The target is the response regulator MprA from Synergistota; the sequence shown may be one domain of it.

Target sequence: MAKILVVDDAPVVRLLLQNLLRPMEDKGVELLFADDGHEALSVIKKERPTLVFLDIMMAGKSGYDVCETVKKVWGFDDVHIVFLTSRIHPSDRERGSRAGGEGHIAKPFDPEEILAKVREFIPLD

Starting binder, a 64-residue minibinder: RFRRRFRDGDEEFSEDDLEEYFSPEERSLFLRVFDYLHKENGGDISFSDFFRRILEEQEYYRRQ

Predicted starting complex, target first:
């Protein structure tokens, strides 16, 4: 029943994460994908995923804007958002926290960090 | 020899080939995901087979 949304504008990134996360589908997790912030908002509103891996640097709406909309405007406190970023400066961490984000993972990301966040928010057997 | 290189089971992709297809960030992620999956599958998935899978999936996506 749990749903994970991956938001990144690079197709190969989404495909690599799909391959990494495929075992979760065997445990009843649904994988969802979006390639920009506008699509991300549409999917989040419709599907209400438990966990979102959210690229910050996207054309149009940034990951921060998406997170603020979800957490502050819609009040979806049950949607957990983890940012994907090439920039892990203290000011970026503060900005993400103010937007309501629940962590940052540096790009290029470590598979174990992705999987650790999955385990943190999605109880699996 | 080029045609043989692209036949099923005959082509050996290596890390050097990643530069032809992926950006530096994408290459780094590719290698990290492969290393993880390789370890988790007891070494049963080869680098070349995984590389080919990603290229084939990317081509399928491009046709959509």
């Amino acid at each position: 029943m749990a749903k994970i949304l991956v938001v990144d504008d690079a197709p190969v990134v989404r495909l690599l994460l799909q391959n990494l996360l495929r075992p979760m589908e065997d445990k009843g997790v649904e994988l969802l994908f979006a390639d920009d912030g506008h699509e991300a908002l549409s999917v989040i509103k419709k599907e209400r995923p438990t966990l979102v891996f959210l690229d910050i640097m996207m054309a149009g709406k940034s990951g921060y804007d998406v997170c603020e909309t979800v957490k502050k405007v819609w009040g979806f406190d049950d949607v957990h958002i983890v940012f994907l970023t090439s920039r892990i400066h203290p000011s970026d961490r503060e900005r993400g926290s103010r937007a309501g984000g629940e962590g940052h993972i540096a790009k290029p990301f470590d598979p174990e960090e992705i999987l650790a966040k999955v385990r943190e928010f999605i109880p699996l057997d | 020899r080029f045609r043989r290189r692209f036949r099923d089971g005959d082509e050996e992709f290596s890390e050097d080939d990643l530069e032809e297809y992926f950006s530096p960030e994408e290459r780094s992620l590719f290698l990290r995901v492969f290393d993880y999956l390789h370890k988790e599958n007891g070494g049963d998935i080869s680098f070349s087979d995984f590389f080919r899978r990603i290229l084939e999936e990317q081509e399928y996506y491009r046709r959509q």

Every structure and every effect described here was computed, not measured: each effect rests on how a structure prediction model scored the interface.

### Round 1: F34Y

The first mutation was made at Phe34, in the binder's helix 3. This side chain had no lasting contact with the target, and the change to tyrosine kept the aromatic ring while adding a hydroxyl. The calculation was indifferent, rating the variant about level with the starting design, which therefore remained the parent. Tyr34 made no lasting contact with the target either. A small polar addition to a residue that does not touch the target probably has little to act on.

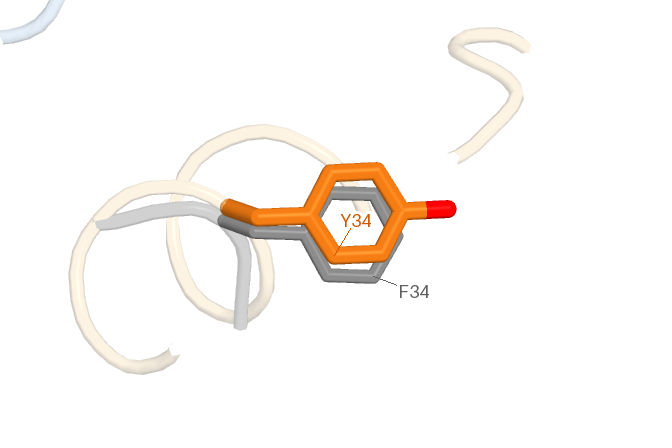
Close-up of F34Y, with the old side chain in gray and the new one in orange; no target residue (these are blue in the close-ups) is near enough to be drawn. In every panel, a dashed line is a polar contact in that particular model; the discussion ignores those that don't recur across predictions.

### Round 2: Y36R

Tyr36, also in helix 3, lay against the target's Leu20, Pro111, Glu112 and Leu115. The mutation replaced its aromatic ring with a long, positively charged side chain. The modelled interface deteriorated severely, and the parent was kept. The model could not settle on a reliable placement for the variant, so there are no new contacts to read. The likely problem is charge: three of the four target residues around position 36 are nonpolar, and the nearby acid, Glu112, evidently did not make up for that in the prediction.

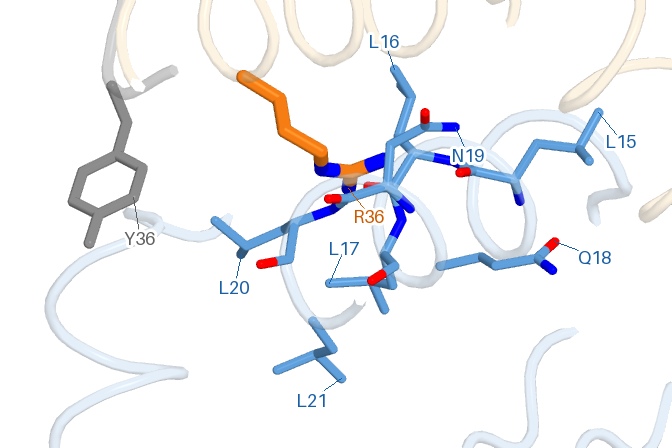
Close-up of Y36R, with the variant laid onto the earlier design's pose, near target residues including Leu16, Asn19 and Leu20.

### Round 3: Y36M

The same tyrosine was changed again, this time to methionine, which is uncharged and flexible. The mutation was disfavored by the calculation, though not as heavily as arginine had been, and the parent did not change. Met36 still touched the target's Pro111, Glu112 and Leu115 but no longer reached Leu20, and the binder's Arg32 lost its contact with Pro108. Being hydrophobic seems not to be enough here; the broad aromatic ring probably covers this patch better than a slim, flexible chain.

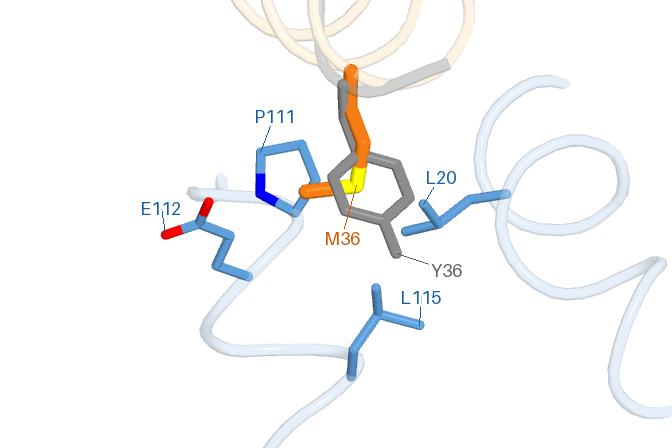
Close-up of Y36M, with target residues Leu20, Pro111, Glu112 and Leu115.

### Round 4: F50T

Phe50, in the binder's helix 4, rested on the target's Leu16 and Asn19. Threonine is much smaller and carries a hydroxyl. With it, the design became a poorer predicted binder, and the parent was retained. Thr50 had no lasting contact with the target. The binder's Ile54 picked up a contact with Leu15, but this did not rescue the prediction. The simplest inference is that threonine is too small to fill the space the phenyl ring had occupied.

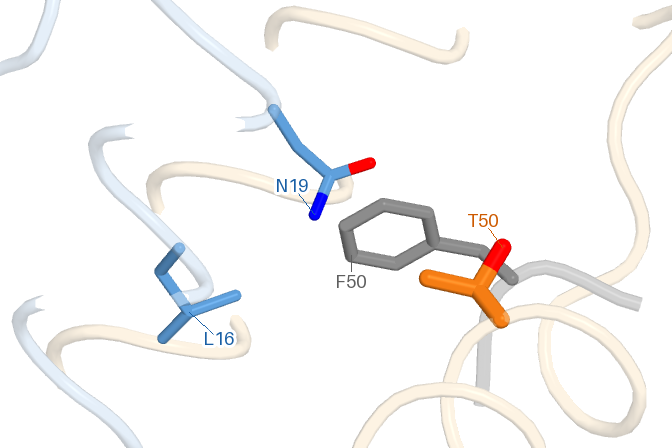
Close-up of F50T, with target residues Leu16 and Asn19.

### Round 5: F22M

Phe22 sits in a loop of the binder, where it touched the target's Val12. The mutation to methionine exchanged one large hydrophobic side chain for another. Predicted affinity was essentially unchanged, so the parent stood. Met22 kept the contact with Val12, and Ile54 again gained one with Leu15. With a single small, nonpolar partner at this position, either side chain appears to serve.

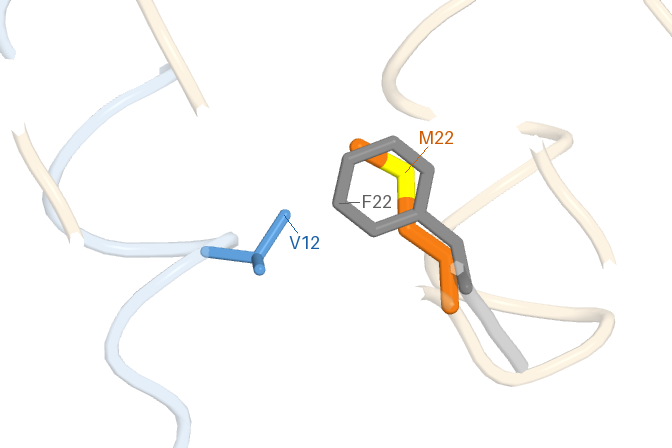
Close-up of F22M, with target residue Val12.

### Round 6: L37G

Leu37, in helix 3, made only a marginal contact with the target's Asn19. Glycine removed its side chain altogether. The calculation disfavored this strongly, and the variant was dropped. As with Y36R, the model offered no trustworthy placement. The lost contact looks too slight to account for so large an effect. Glycine is known to loosen helices, so the damage may have been to the binder's own structure, although the contacts cannot confirm this.

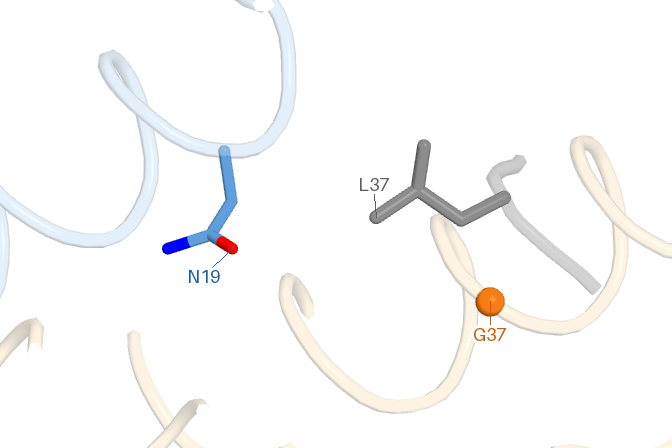
Close-up of L37G, with the variant laid onto the earlier design's pose, near target residue Asn19.

### Round 7: F50L

Position 50 was revisited with leucine, which is hydrophobic like the parent's phenylalanine but smaller and not aromatic. Phe50 still had the target's Leu16 and Asn19 as its partners. The mutation is expected to reduce affinity, and the parent was unchanged. Leu50 held on to Asn19 but lost Leu16, while Ile54 gained Leu15. Taken with the threonine result, this suggests that the size of the phenyl ring matters here, and not just its greasiness.

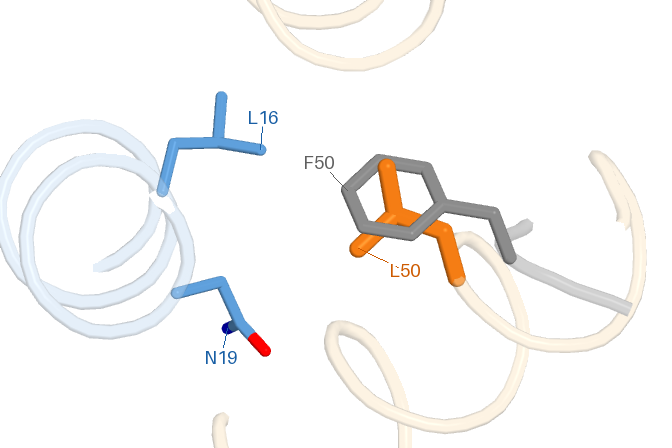
Close-up of F50L, with target residues Leu16 and Asn19.

### Round 8: E57Y

Glu57, in helix 4, had three links to the target: a contact with Leu15, a hydrogen bond to Asn19 and a salt bridge with Arg22. Tyrosine exchanged its negative charge for an aromatic ring. The result was a poorer predicted binder, and the parent carried on. Tyr57 kept only the contact with Leu15, though Ile54 also came to touch that residue. Losing both polar links probably cost more than the ring could return.

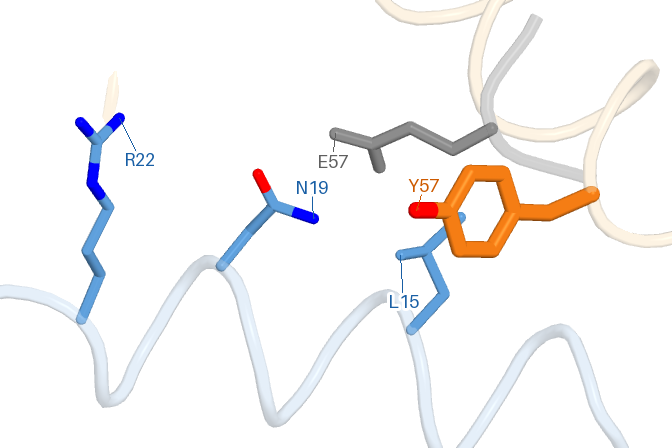
Close-up of E57Y, with target residues Leu15, Asn19 and Arg22.

### Round 9: R32Y

Arg32, in helix 3, made a hydrogen bond to the backbone of the target's Pro108 and lay against Pro108 and Pro111. Tyrosine took its place, with a ring that might suit a proline-rich surface. The modelled interface nevertheless deteriorated, and the arginine stayed. Tyr32 touched Pro108, Phe109 and Pro111, one more residue than before, but the hydrogen bond was gone. That bond may well be worth more than the extra contact.

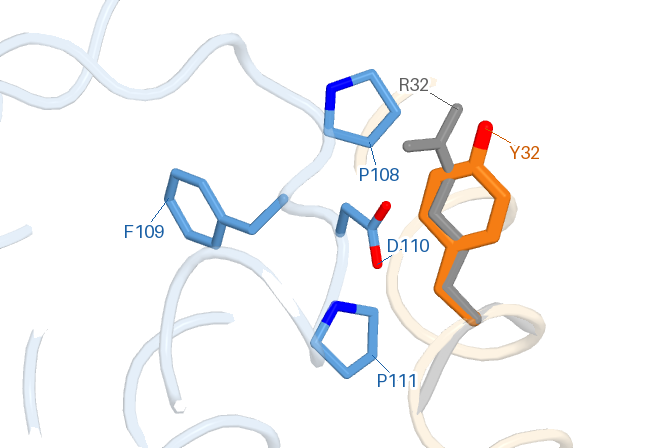
Close-up of R32Y, with target residues Pro108, Phe109, Asp110 and Pro111.

### Round 10: E57Q

Position 57 was tried again, with glutamine replacing the parent's glutamate. The two are nearly the same size, but glutamine is neutral. At stake were the same three links, to the target's Leu15, Asn19 and Arg22. This time the modelled interface improved, and the variant with Gln57 became the new parent. Gln57 kept the contact with Leu15 and the hydrogen bond to Asn19, giving up only the salt bridge. Together with the tyrosine result, this hints that the hydrogen bond matters more than the charge, but the contacts do not show why losing a salt bridge should help.

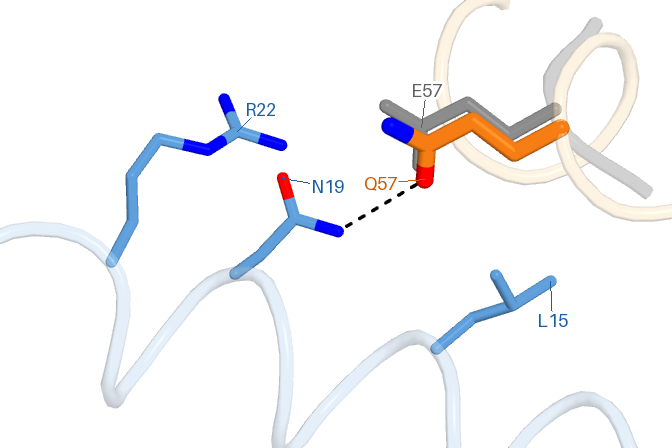
Close-up of E57Q, with target residues Leu15, Asn19 and Arg22.

### Round 11: F51G

Phe51, in helix 4, had no lasting contact with the target. Glycine removed its large aromatic side chain. The mutation was disfavored by the calculation, and the Gln57 parent was kept. Gly51 touched nothing on the target, and the neighboring Gln57 lost its hydrogen bond to Asn19. Phe51 probably helps hold the binder in shape, so that removing it disturbs residues that do reach the target.

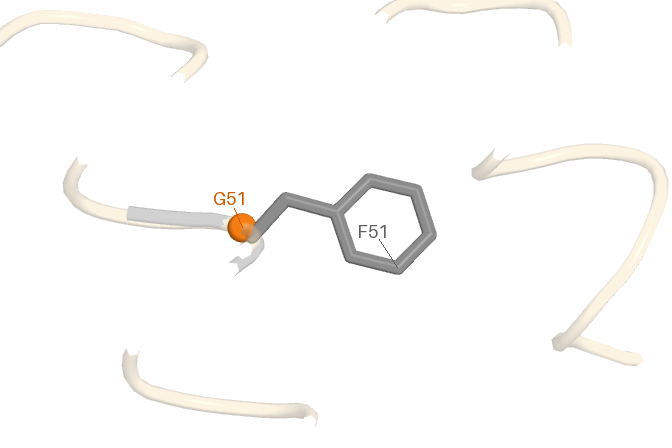
Close-up of F51G in the Gln57 parent; no target residue is near enough to be drawn.

### Round 12: S28A

Ser28, in helix 3, touched the target's Pro108. The mutation to alanine removed only its hydroxyl group. The calculation saw no real difference, and serine was retained. Ala28 kept the contact with Pro108. As the serine had shown no hydrogen bond to the target, its hydroxyl was probably contributing little.

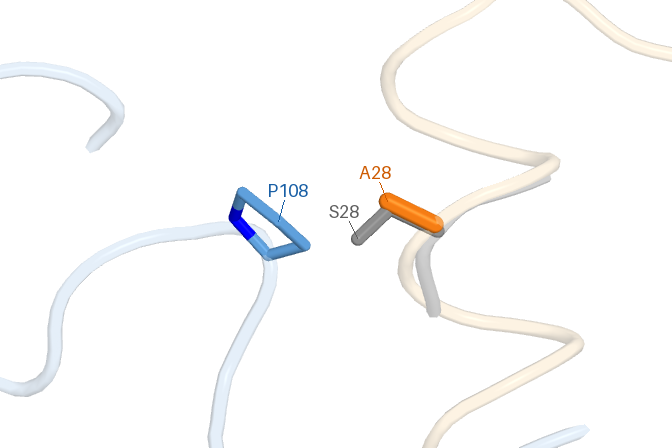
Close-up of S28A, with target residue Pro108.

### Round 13: Q58Y

Gln58, in helix 4, lay against the target's Leu15. Tyrosine offered a larger, aromatic surface. Even so, the variant was predicted to bind about as well as its parent, which was not replaced. Tyr58 touched Pro11, Val12 and Leu15, but the binder's Glu25 and Arg32 each lost a contact with Pro108. Gains in one place may have been offset by losses in another.

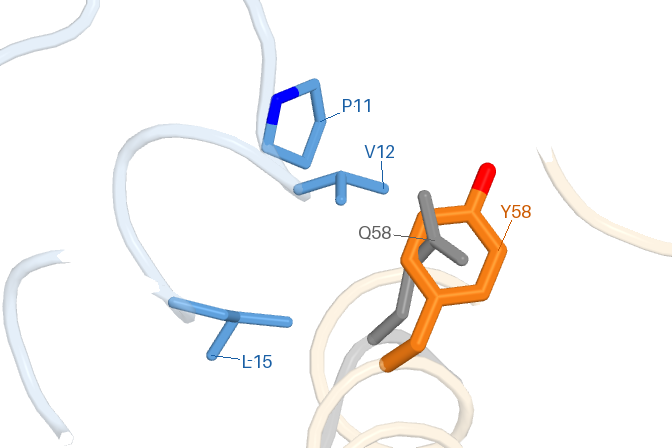
Close-up of Q58Y, with target residues Pro11, Val12 and Leu15.

### Round 14: D44R

Asp44 sits in a binder loop and had no lasting contact with the target. Arginine reversed its charge. Predicted affinity barely moved, and the parent kept its aspartate. Arg44 did not reach the target either. Two contacts elsewhere disappeared, Glu25 with Lys107 and Leu37 with Asn19, without a visible penalty. A charge this far from the target probably has little influence on it.

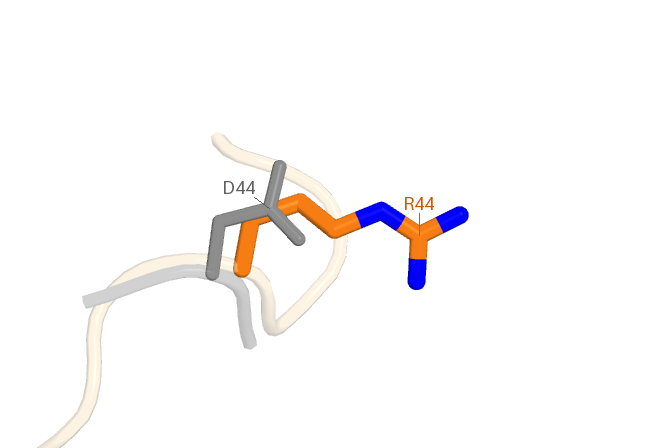
Close-up of D44R; no target residue is near enough to be drawn.

### Round 15: L29I

Leu29, in helix 3, touched the target's Val13, Leu16 and Phe109. Isoleucine has the same number of atoms but branches closer to the backbone. The change was favored by the calculation, and Ile29 joined Gln57 in a new parent. Ile29 kept Leu16 and Phe109 and exchanged Val13 for Pro108, while Glu25 lost its own contact with Pro108. The different shape may suit this nonpolar patch better, but the number of contacts did not rise and does not explain the gain.

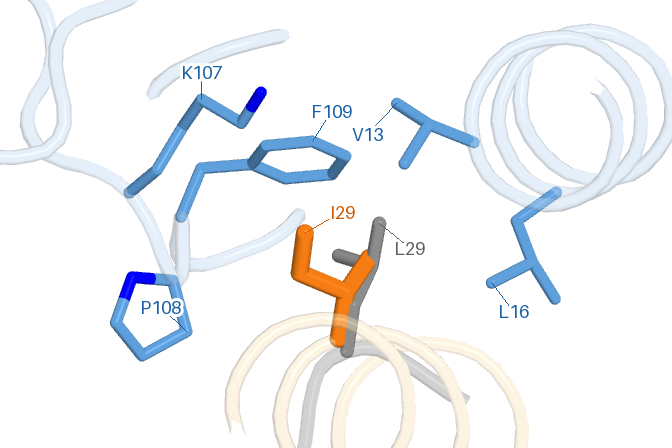
Close-up of L29I, with target residues Val13, Leu16, Lys107, Pro108 and Phe109.

### Round 16: L55S

Leu55, in helix 4, had no lasting contact with the target. Serine made the position small and polar. The variant was a poorer predicted binder, so the parent went forward unaltered. Ser55 did not touch the target. Ile54 gained Leu15 and Gln58 gained Val12, yet Gln57 lost its hydrogen bond to Asn19. Leu55 may be part of the binder's own hydrophobic packing, where a small polar residue would fit badly.

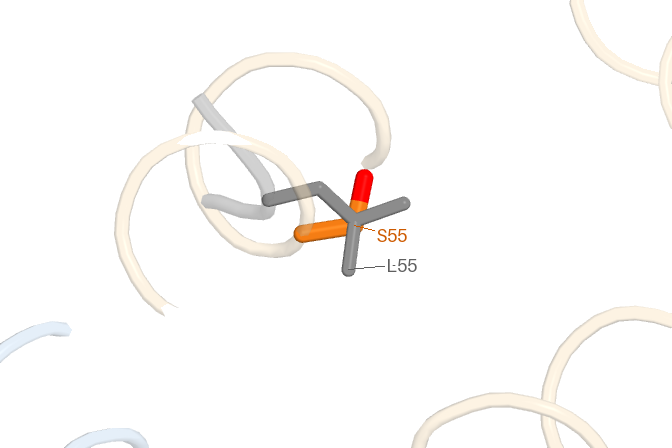
Close-up of L55S; no target residue is near enough to be drawn.

### Round 17: F51G

The Phe51 to glycine mutation was tried once more, now with Ile29 in the parent. The phenylalanine still had no lasting contact with the target. Once again the change is expected to reduce affinity, and Phe51 was kept. Gly51 made no contact, and this time no other contact was seen to change, so the interface itself offers no explanation. A supporting role inside the binder remains the likeliest reading.

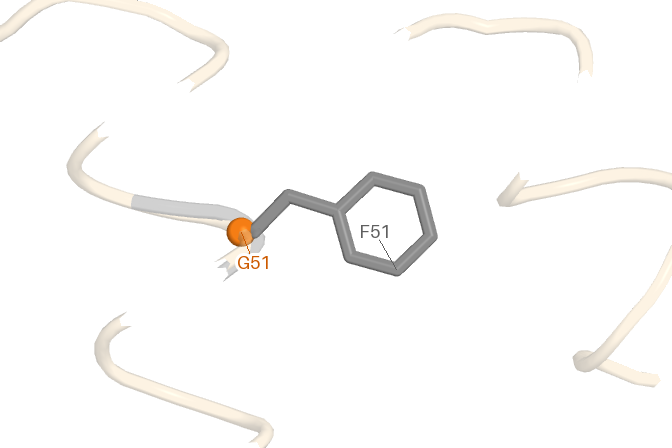
Close-up of F51G in the parent carrying Ile29 and Gln57; no target residue is near enough to be drawn.

### What this target wants from a binder

The best design overall was the parent from round 15, the starting binder plus E57Q + L29I. The calculation rates it far above the start.

Final design: RFRRRFRDGDEEFSEDDLEEYFSPEERSIFLRVFDYLHKENGGDISFSDFFRRILEQQEYYRRQ

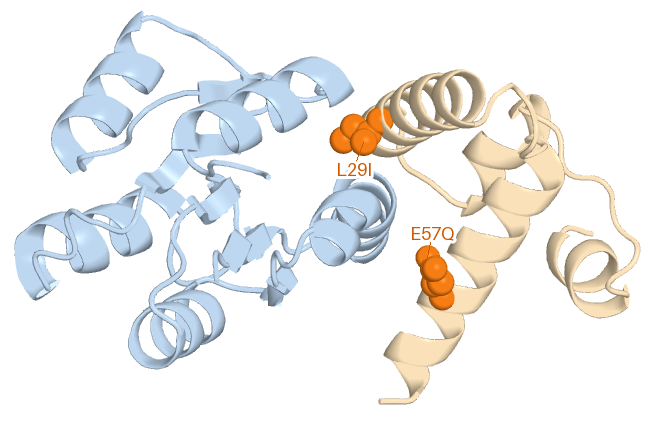
The whole final complex, with the target in pale blue, the binder in pale orange and the side chains that differ from the start as orange spheres.

The predictions favor a mostly hydrophobic binder face with a few well-placed polar links. Position 36 calls for an aromatic side chain against Leu20, Pro111, Glu112 and Leu115: methionine was worse, and arginine much worse. Position 50 wants the full size of phenylalanine beside Leu16 and Asn19, since neither leucine nor threonine matched it. At position 29, isoleucine was preferred to leucine over Leu16, Pro108 and Phe109.

Among the polar positions, 32 is best left as arginine, which makes a hydrogen bond to the backbone of Pro108. Position 57 favors a neutral side chain that can still hydrogen-bond to Asn19; glutamine did this and tyrosine did not. Positions 22, 28 and 58 tolerated the single substitution tried at each.

The predictions also warn against judging a residue only by what it touches. Glycine at 37 or 51 and serine at 55 were all disfavored, although the original side chains had little or no contact with the target. Their role in supporting the binder is an inference, but large hydrophobic residues in these helices look risky to remove. Nor is adding contacts a reliable goal: tyrosine at 32 and at 58 each touched more of the target without improving the prediction.